User: The target is a YozE family protein from Paenibacillus: MNRYSRSLVVDGVEIPWTFKIWLSNFKKAELPIGSLAVDILRDKNFPDNDSFNEIFEYLQSQTNDPDILETFKLVWNFYQAST

The starting antibody Fv, numbered sequentially along its heavy (H:) and light (L:) chains, is: VH: EVQLVESGGGLVQPGGSLRLSCAASGFTLGDAYMDWVRQAPGKGLEWVADVYINTDETIYNQRFKGRFTLSVDRSKNTLYLQMNSLRAEDTAVYYCARARFITKSFDYWGQGTLVTVSS VL: DIQMTQSPSSLSASVGDRVTITCKASQDIKKFLAWYQQKPGKAPKLLIYSATNLETGVPSRFSGSGSGTDFTLTISSLQPEDFATYYCQQTYTTPRTFGQGTKVEIK

Predicted structure:
Amino acid sequence: MNRYSRSLVVDGVEIPWTFKIWLSNFKKAELPIGSLAVDILRDKNFPDNDSFNEIFEYLQSQTNDPDILETFKLVWNFYQAST
Amino acid sequence: EVQLVESGGGLVQPGGSLRLSCAASGFTLGDAYMDWVRQAPGKGLEWVADVYINTDETIYNQRFKGRFTLSVDRSKNTLYLQMNSLRAEDTAVYYCARARFITKSFDYWGQGTLVTVSS
Amino acid sequence: DIQMTQSPSSLSASVGDRVTITCKASQDIKKFLAWYQQKPGKAPKLLIYSATNLETGVPSRFSGSGSGTDFTLTISSLQPEDFATYYCQQTYTTPRTFGQGTKVEIK
């Protein structure tokens, strides 16, 4: 079962392109996006797929901070728009 | 490598003041919440305060509000705890800790610095 | 404030034993709980975050369970390096509060 809904073609090779892979480009972004990215990428239990529902349910199990949850939604919207 | 190094502990008389430092290396303070946690000899852990470095927004355990002040010097990548009106019960090892942005759990701790408040 | 109550306050066990430590919150904290290990003279070390998630580099004999108000840390087969004091901590709200600790000693 292909758990990736997106890919990037580099030199004729199809490479999976998921939220976590895309997010790795923002580790140095301004706060809070940079901090969110660092934590997500550091967490080996964080889902490595492209399912908003699976990822958001996981995030809700990690925090009840509405600012973090809203930041994630904004970052997800950027992700959707950039692909 | 992420490291946190506390300093500034020592012996102080009741009513005195002391400023603790926590020098961070291997990351920039602006990437995290930072906390102070203390432990009296032979006792459990007690949370003192945190700061969200991005905004300098601080939250204190009310037991310490008015006596302890947390501050940050970004240019030195250093967190401070100013402790005033010290009492014997403030005798403890003081740790600084980095909290994960999402979970707020403490994934890195310094070695601690001992504060002894004694006549 | 959310009170965290650990039990037992201390226990003695042999290498190879299954050890269970409990932590009870005074109100529903969902899964926002961490477990720490502290050895004498050392800073605490994060073992478990979000009640059940094993921190990187922590041996798989450690596990966490529970949600709501009742939480458990389990060491499936106690090793000599596991003699320490264990603390739970709620990460649900401020002030952050810890349990009183559970000291695990070798028989």
């Amino acid at each position: 079962m292909n758990r990736y809904s997106r890919s990037l073609v580099v030199d004729g090779v199809e490479i999976p392109w998921t939220f976590k892979i895309w997010l790795s480009n923002f580790k140095k972004a301004e706060l809070p996006i940079g901090s969110l990215a660092v934590d997500i990428l550091r967490d080996k239990n964080f889902p490595d797929n492209d399912s908003f529902n699976e990822i958001f349910e996981y995030l809700q199990s990690q925090t009840n901070d509405p600012d973090i949850l809203e930041t994630f939604k904004l970052v997800w919207n950027f992700y959707q728009a950039s692909t | 490598e992420v490291q946190l190094v506390e300093s500034g502990g020592g012996l102080v008389q009741p009513g005195g003041s002391l400023r603790l430092s926590c020098a961070a290396s291997g990351f920039t303070l602006g990437d995290a919440y930072m906390d102070w946690v203390r432990q009296a000899p032979g006792k459990g852990l007690e949370w003192v305060a945190d700061v969200y470095i991005n905004t300098d927004e601080t939250i204190y355990n009310q037991r310490f509000k008015g006596r302890f002040t947390l501050s940050v010097d970004r240019s030195k990548n250093t967190l401070y705890l100013q402790m005033n009106s010290l009492r014997a019960e403030d005798t403890a090892v003081y740790y600084c800790a980095r909290a994960r942005f999402i979970t707020k759990s403490f994934d890195y701790w310094g070695q601690g610095t001992l504060v002894t408040v004694s006549s | 404030d959310i009170q965290m109550t650990q039990s037992p306050s201390s226990l003695s066990a042999s290498v190879g034993d299954r050890v269970t430590i409990t932590c009870k919150a005074s109100q529903d904290i969902k899964k926002f709980l961490a477990w720490y290990q502290q050895k004498p003279g050392k800073a605490p070390k994060l073992l478990i975050y979000s009640a059940t998630n094993l921190e990187t580099g922590v041996p798989s004999r450690f596990s966490g369970s529970g949600s709501g108000t009742d939480f458990t840390l389990t060491i499936s087969s106690l090793q000599p390096e596991d003699f320490a004091t264990y603390y739970c901590q709620q990460t649900y709200t401020t002030p952050r509060t810890f349990g009183q600790g559970t000291k695990v000693e070798i028989k």

Reply: Every structure and change in binding described here is predicted, not measured.

User: Tighter or looser binding after H:D31W?

Reply: Much tighter, by prediction. In CDR-H1, H:Asp31 offers only a backbone hydrogen bond to target Ser35. Tryptophan keeps that bond and rests against Glu30 and Ser35. The gain probably comes from the surface its broad ring covers, and perhaps from removing a negative charge near Glu30. This mutant becomes the current lead.

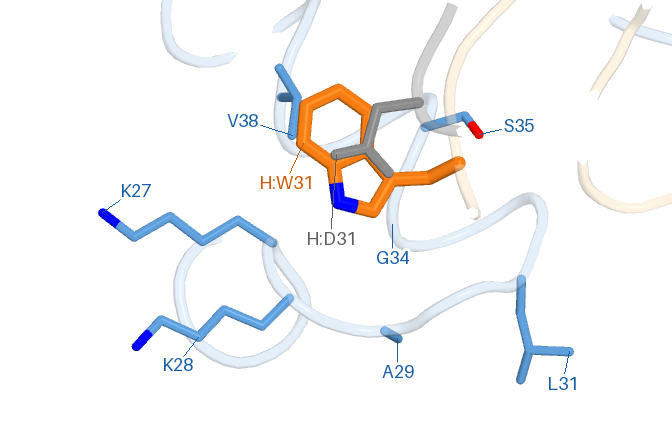
H:D31W near target Leu31, Gly34 and Ser35, with the old side chain gray, the new one orange and target residues blue. Here and below, any dashes link polar atoms that lie close in one sampled model; only those that persist from model to model count as bonds in the text.

User: What consequence does H:W31N have for binding?

Reply: Predicted binding becomes far weaker. Asparagine hydrogen-bonds to the backbone of target Lys27 and Ala29 and touches Gly34 and Ser35, but the Glu30 contact and the backbone bond to Ser35 go. So does L:Tyr92's backbone bond to target Asn64. A small polar group seems a poor substitute for the ring, so H:Trp31 stays.

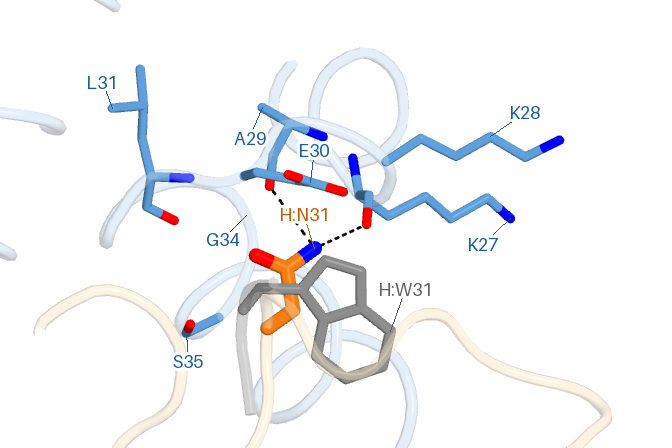
H:W31N with target Lys27, Ala29, Glu30, Gly34 and Ser35.

User: Is H:I102V expected to keep, gain or lose binding?

Reply: It is likely to lose binding. H:Ile102 in CDR-H3 nestles among target Leu36, Asp39, Leu59, Gln62 and Thr63, and its backbone hydrogen-bonds to Asp39 and Thr63. Valine preserves those bonds and touches Ile68 but loses Leu36. One carbon shorter, it probably underfills this partly hydrophobic pocket. The lead keeps isoleucine.

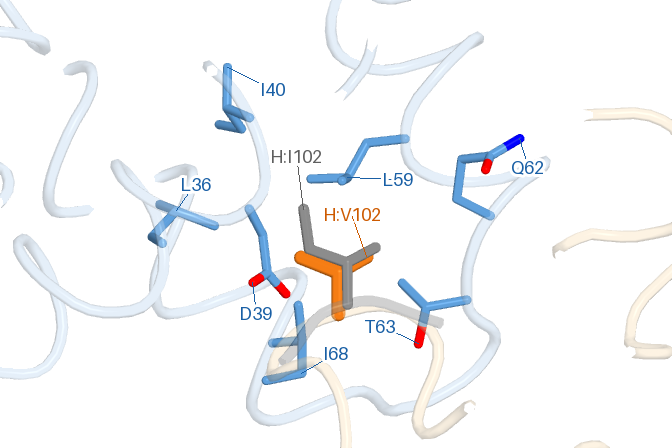
H:I102V among target Leu36, Asp39, Leu59, Gln62, Thr63 and Ile68.

User: If L:S50N goes in, is the complex more or less stable?

Reply: Less stable in the model. L:Ser50 in CDR-L2 hydrogen-bonds to target Gln62. Asparagine does too, and adds a bond to that residue's backbone, so the contacts do not explain the loss. The larger side chain may simply fit less comfortably. Serine stays.

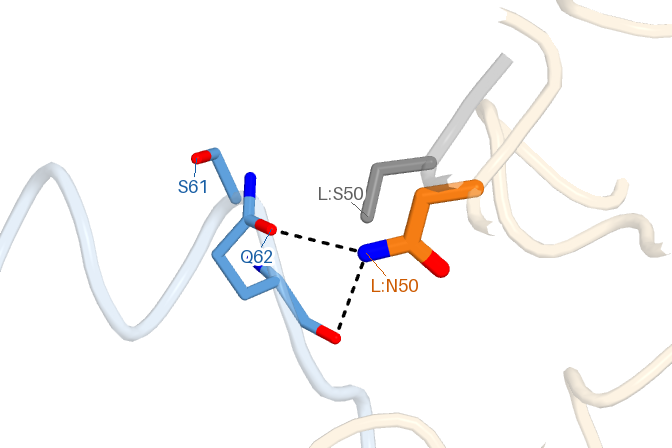
L:S50N beside target Ser61 and Gln62.

User: Characterise the binding outcome of L:S50L.

Reply: Predicted binding is severely impaired. The model cannot place this mutant reliably on the target, so its contacts are unknown. Leucine cannot make serine's side-chain hydrogen bond to target Gln62, and, like asparagine, it is bulkier. The position appears to suit something small and polar, and the lead is unchanged.

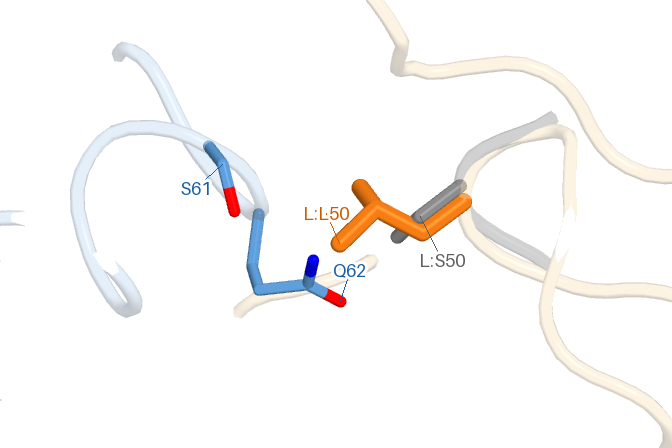
L:S50L laid onto the earlier design's pose, beside target Ser61 and Gln62.

User: Does L:F32Y hurt binding?

Reply: Yes, it is predicted to hurt badly. L:Phe32 in CDR-L1 lies against target Gln62, Thr63 and Asn64. With tyrosine the antibody docks differently, and the residue instead touches target Leu31 and Ser35 and hydrogen-bonds to the backbone of Ala29 and Ser35. The original site may have no room for the hydroxyl. Phenylalanine stays.

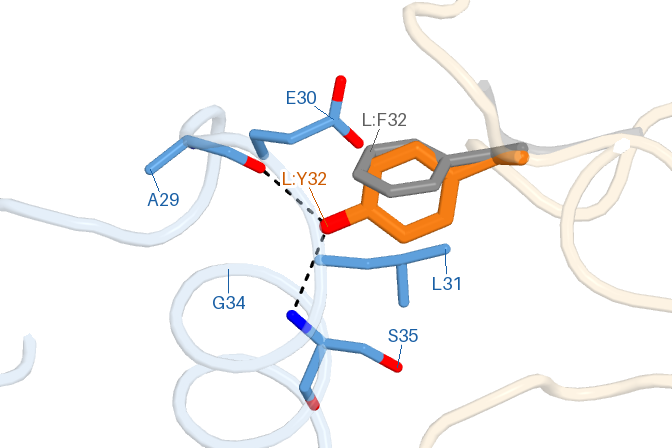
L:F32Y with the old binder laid onto the new pose, near target Ala29, Leu31 and Ser35.

User: Does H:I102L make binding tighter or looser?

Reply: Far looser, the prediction says. Leucine retains the backbone bonds and the contacts with target Leu36, Asp39 and Leu59, but no longer fits against Gln62 and Thr63. It is isoleucine's size with the branch one carbon further out, which suggests that shape matters here. The mutation is dropped.

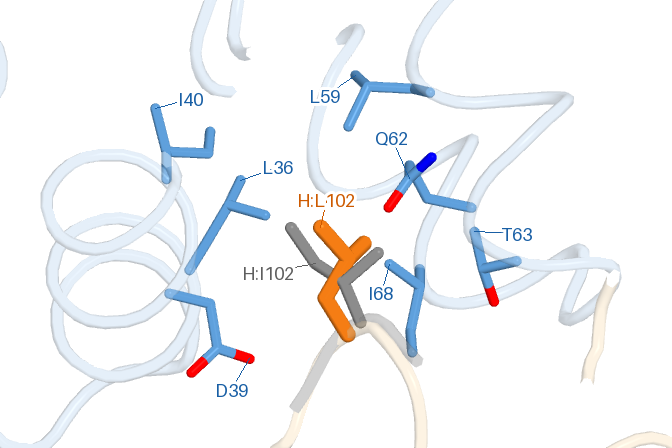
H:I102L among target Leu36, Asp39, Leu59, Gln62 and Thr63.

User: What does H:D107E do to binding?

Reply: Computed binding becomes stronger. H:Asp107 in CDR-H3 forms a salt bridge with target Arg42. Glutamate maintains it, while coming close to the like-charged target Asp39. Its extra reach may give the bridge better geometry, though the contacts alone do not establish that. This mutant, carrying H:D31W and H:D107E, becomes the current lead.

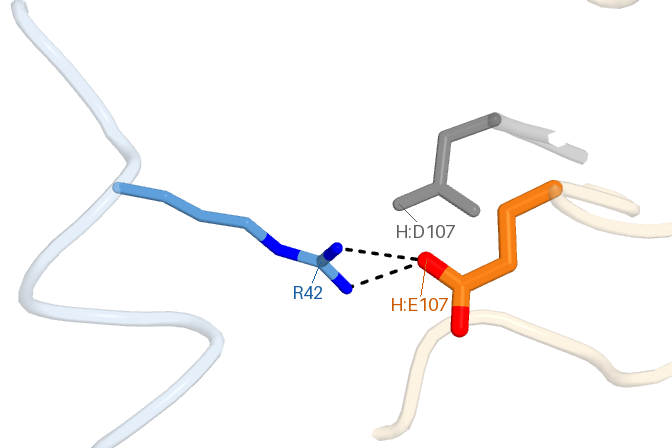
H:D107E beside target Arg42.

User: Should L:F32W keep, gain or lose binding?

Reply: It is expected to lose a great deal. Phenylalanine sits against target Gln62, Thr63 and Asn64, whereas the tryptophan mutant has no dependable docked structure. Together with the tyrosine result, this suggests the site cannot take a larger aromatic side chain. L:Phe32 remains.

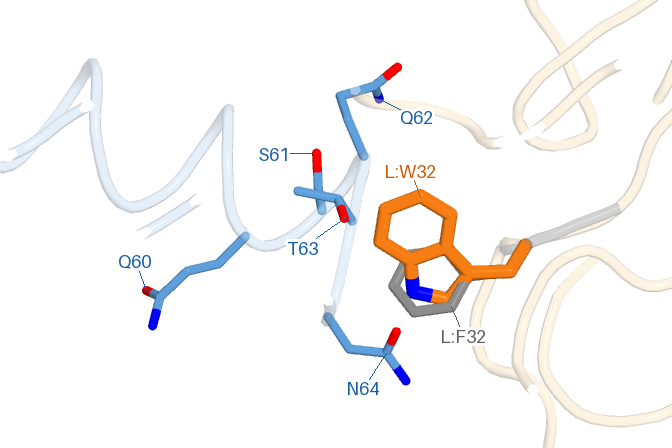
L:F32W laid onto the earlier design's pose, near target Gln62, Thr63 and Asn64.

User: With H:Glu107 in place, would H:I102L make the complex more or less stable?

Reply: Much less stable, as modelled. In this lead, isoleucine also reaches target Ile68. Leucine holds the backbone bonds but gives up close contact with Gln62, Thr63 and Ile68, so the apparent shape mismatch persists. The lead stands.

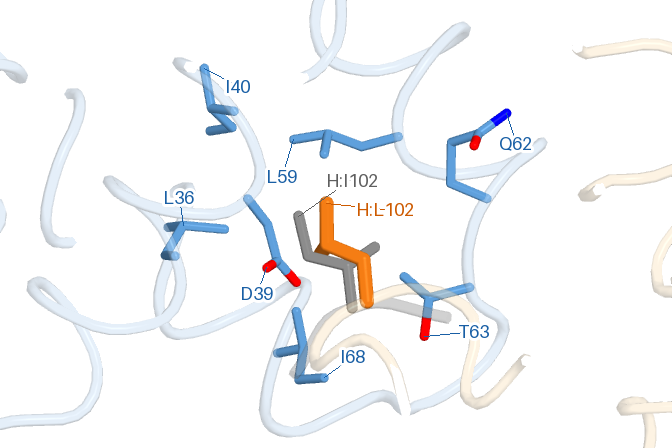
H:I102L among target Leu36, Leu59, Gln62, Thr63 and Ile68.

User: How would you characterise binding after H:N54P?

Reply: Essentially unchanged in the prediction. H:Asn54 in CDR-H2 touches target Leu31 in the starting design but has no consistent contact in the current lead, and neither does proline. The loop seems to tolerate the more rigid residue without benefit, so it is not adopted.

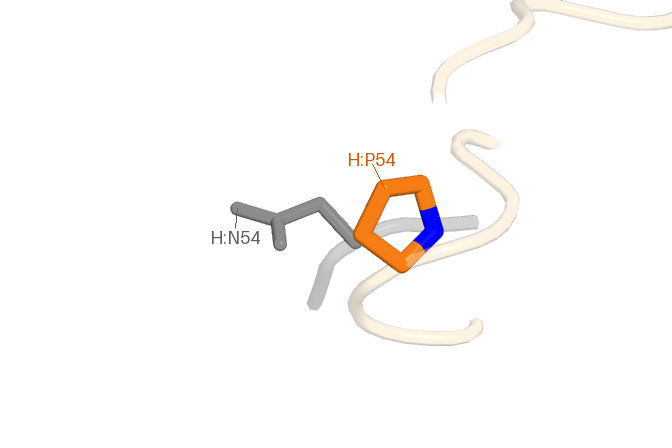
H:N54P, with no target residue close enough to be drawn.

User: Does H:T103I harm binding?

Reply: Yes, the predicted harm is large. H:Thr103 in CDR-H3 rests against target Gln62, and with isoleucine no trustworthy arrangement of the complex emerges. Replacing the hydroxyl with a larger hydrocarbon group may crowd this polar spot or disturb the loop that presents H:Ile102. Threonine stays.

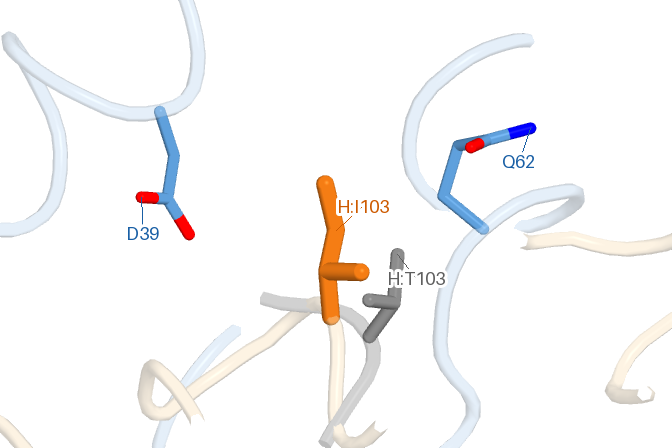
H:T103I laid onto the earlier design's pose, near target Asp39 and Gln62.

User: Tighter or looser after H:I53V?

Reply: Neither, really, according to the model. Neither isoleucine nor valine makes lasting contact with the target from this CDR-H2 position, so trimming a carbon probably has little to disturb. The lead is unchanged.

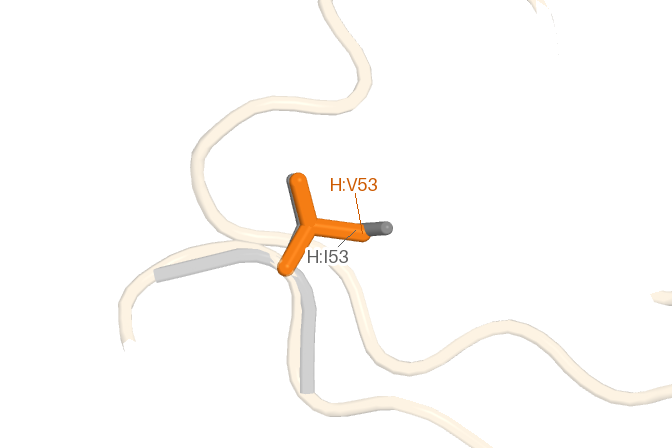
H:I53V, with no target residue near enough to show.

User: What consequence does H:I102F have?

Reply: Binding is predicted to become much weaker. Isoleucine fits between target Leu36, Leu59, Ile68 and their neighbours, but the phenylalanine mutant cannot be docked with any certainty. A rigid ring is probably too bulky for a pocket that already discriminates against leucine. It is not carried forward.

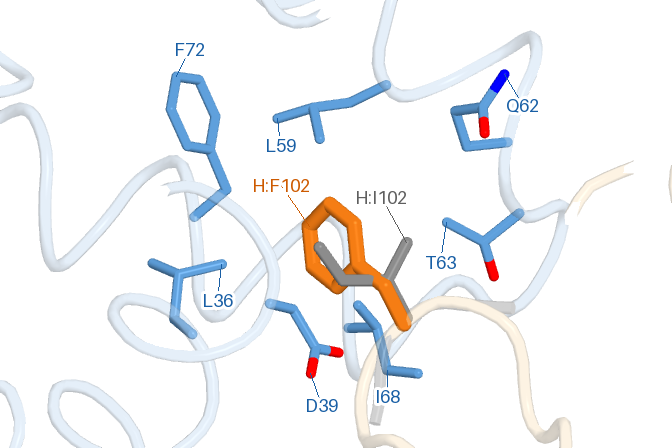
H:I102F among target Leu36, Leu59, Thr63, Ile68 and Phe72.

User: Is H:T28S expected to keep, gain or lose binding?

Reply: It is likely to keep it. H:Thr28 in CDR-H1 touches and hydrogen-bonds to target Glu30, which serine only grazes. H:Trp31's backbone bond to target Ser35 also disappears, so these bonds apparently count for little. With nothing gained, threonine stays.

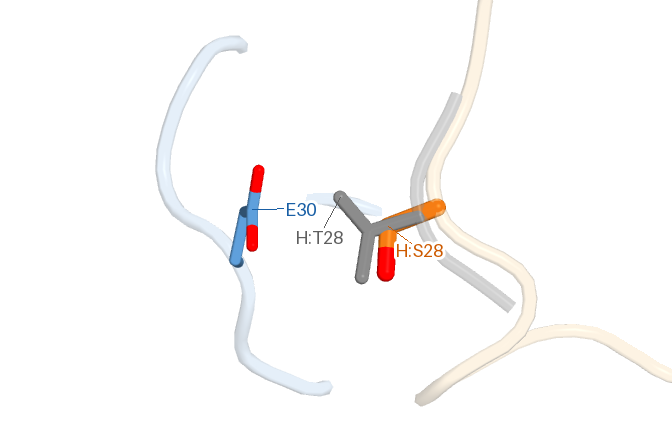
H:T28S beside target Glu30.

User: If H:T28R goes in, is the complex more or less stable?

Reply: About equally stable, by prediction. Arginine lies against target Glu30 but loses threonine's hydrogen bond and, despite the opposite charges, forms no salt bridge. As with serine, the position seems forgiving. The lead stands.

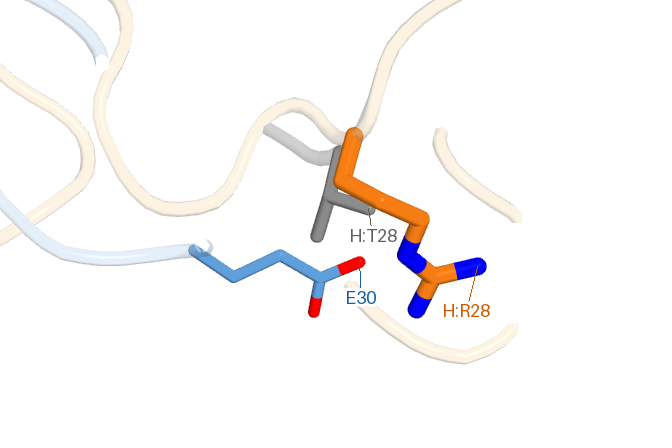
H:T28R beside target Glu30.

User: Characterise the outcome of H:I102V in the lead carrying H:Glu107.

Reply: Modelled binding is impaired. Valine retains the backbone bonds and all of isoleucine's neighbours except target Leu36. The loss is milder than with leucine or phenylalanine, plausibly because valine shares isoleucine's branching next to the backbone. Isoleucine stays.

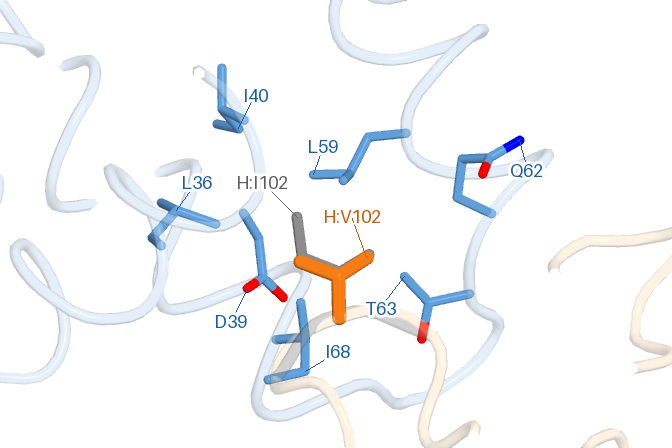
H:I102V among target Leu36, Asp39, Leu59, Gln62, Thr63 and Ile68.

User: Which design is best overall?

Reply: The one carrying H:D31W and H:D107E, which has a confidently modelled interface and is predicted to bind far better than the start: VH: EVQLVESGGGLVQPGGSLRLSCAASGFTLGWAYMDWVRQAPGKGLEWVADVYINTDETIYNQRFKGRFTLSVDRSKNTLYLQMNSLRAEDTAVYYCARARFITKSFEYWGQGTLVTVSS VL: DIQMTQSPSSLSASVGDRVTITCKASQDIKKFLAWYQQKPGKAPKLLIYSATNLETGVPSRFSGSGSGTDFTLTISSLQPEDFATYYCQQTYTTPRTFGQGTKVEIK

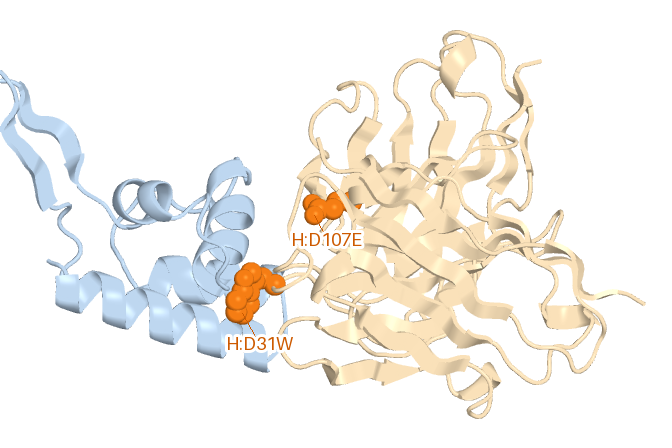
The whole final complex, with the target pale blue, the binder pale orange and the side chains changed from the start as orange spheres.

User: What does this target want from a binder?

Reply: The predictions favor an interface centred on CDR-H3. H:Ile102 fills the pocket formed by target Leu36, Leu59, Gln62, Thr63 and Ile68, with backbone bonds to Asp39 and Thr63, and it outperforms every replacement tried. Beside it, H:Phe101 covers target Ser35, Leu36 and Ile68, and H:Lys104 pairs with Asp65, though neither is tested by mutation.

Around that core, they favor a large aromatic at H:31, where tryptophan in the final model lies against target Leu31 and Pro32, and glutamate over aspartate at H:107, facing Arg42. The stretch from target Gln62 to Asn64 is best met by phenylalanine at L:32 and small polar residues at L:50 and H:103.

The things to avoid are added bulk at those three positions, a change of size or branching at H:102, and trading a good fit for extra hydrogen bonds. The mutations tried at H:28, H:53 and H:54 make little difference to predicted binding.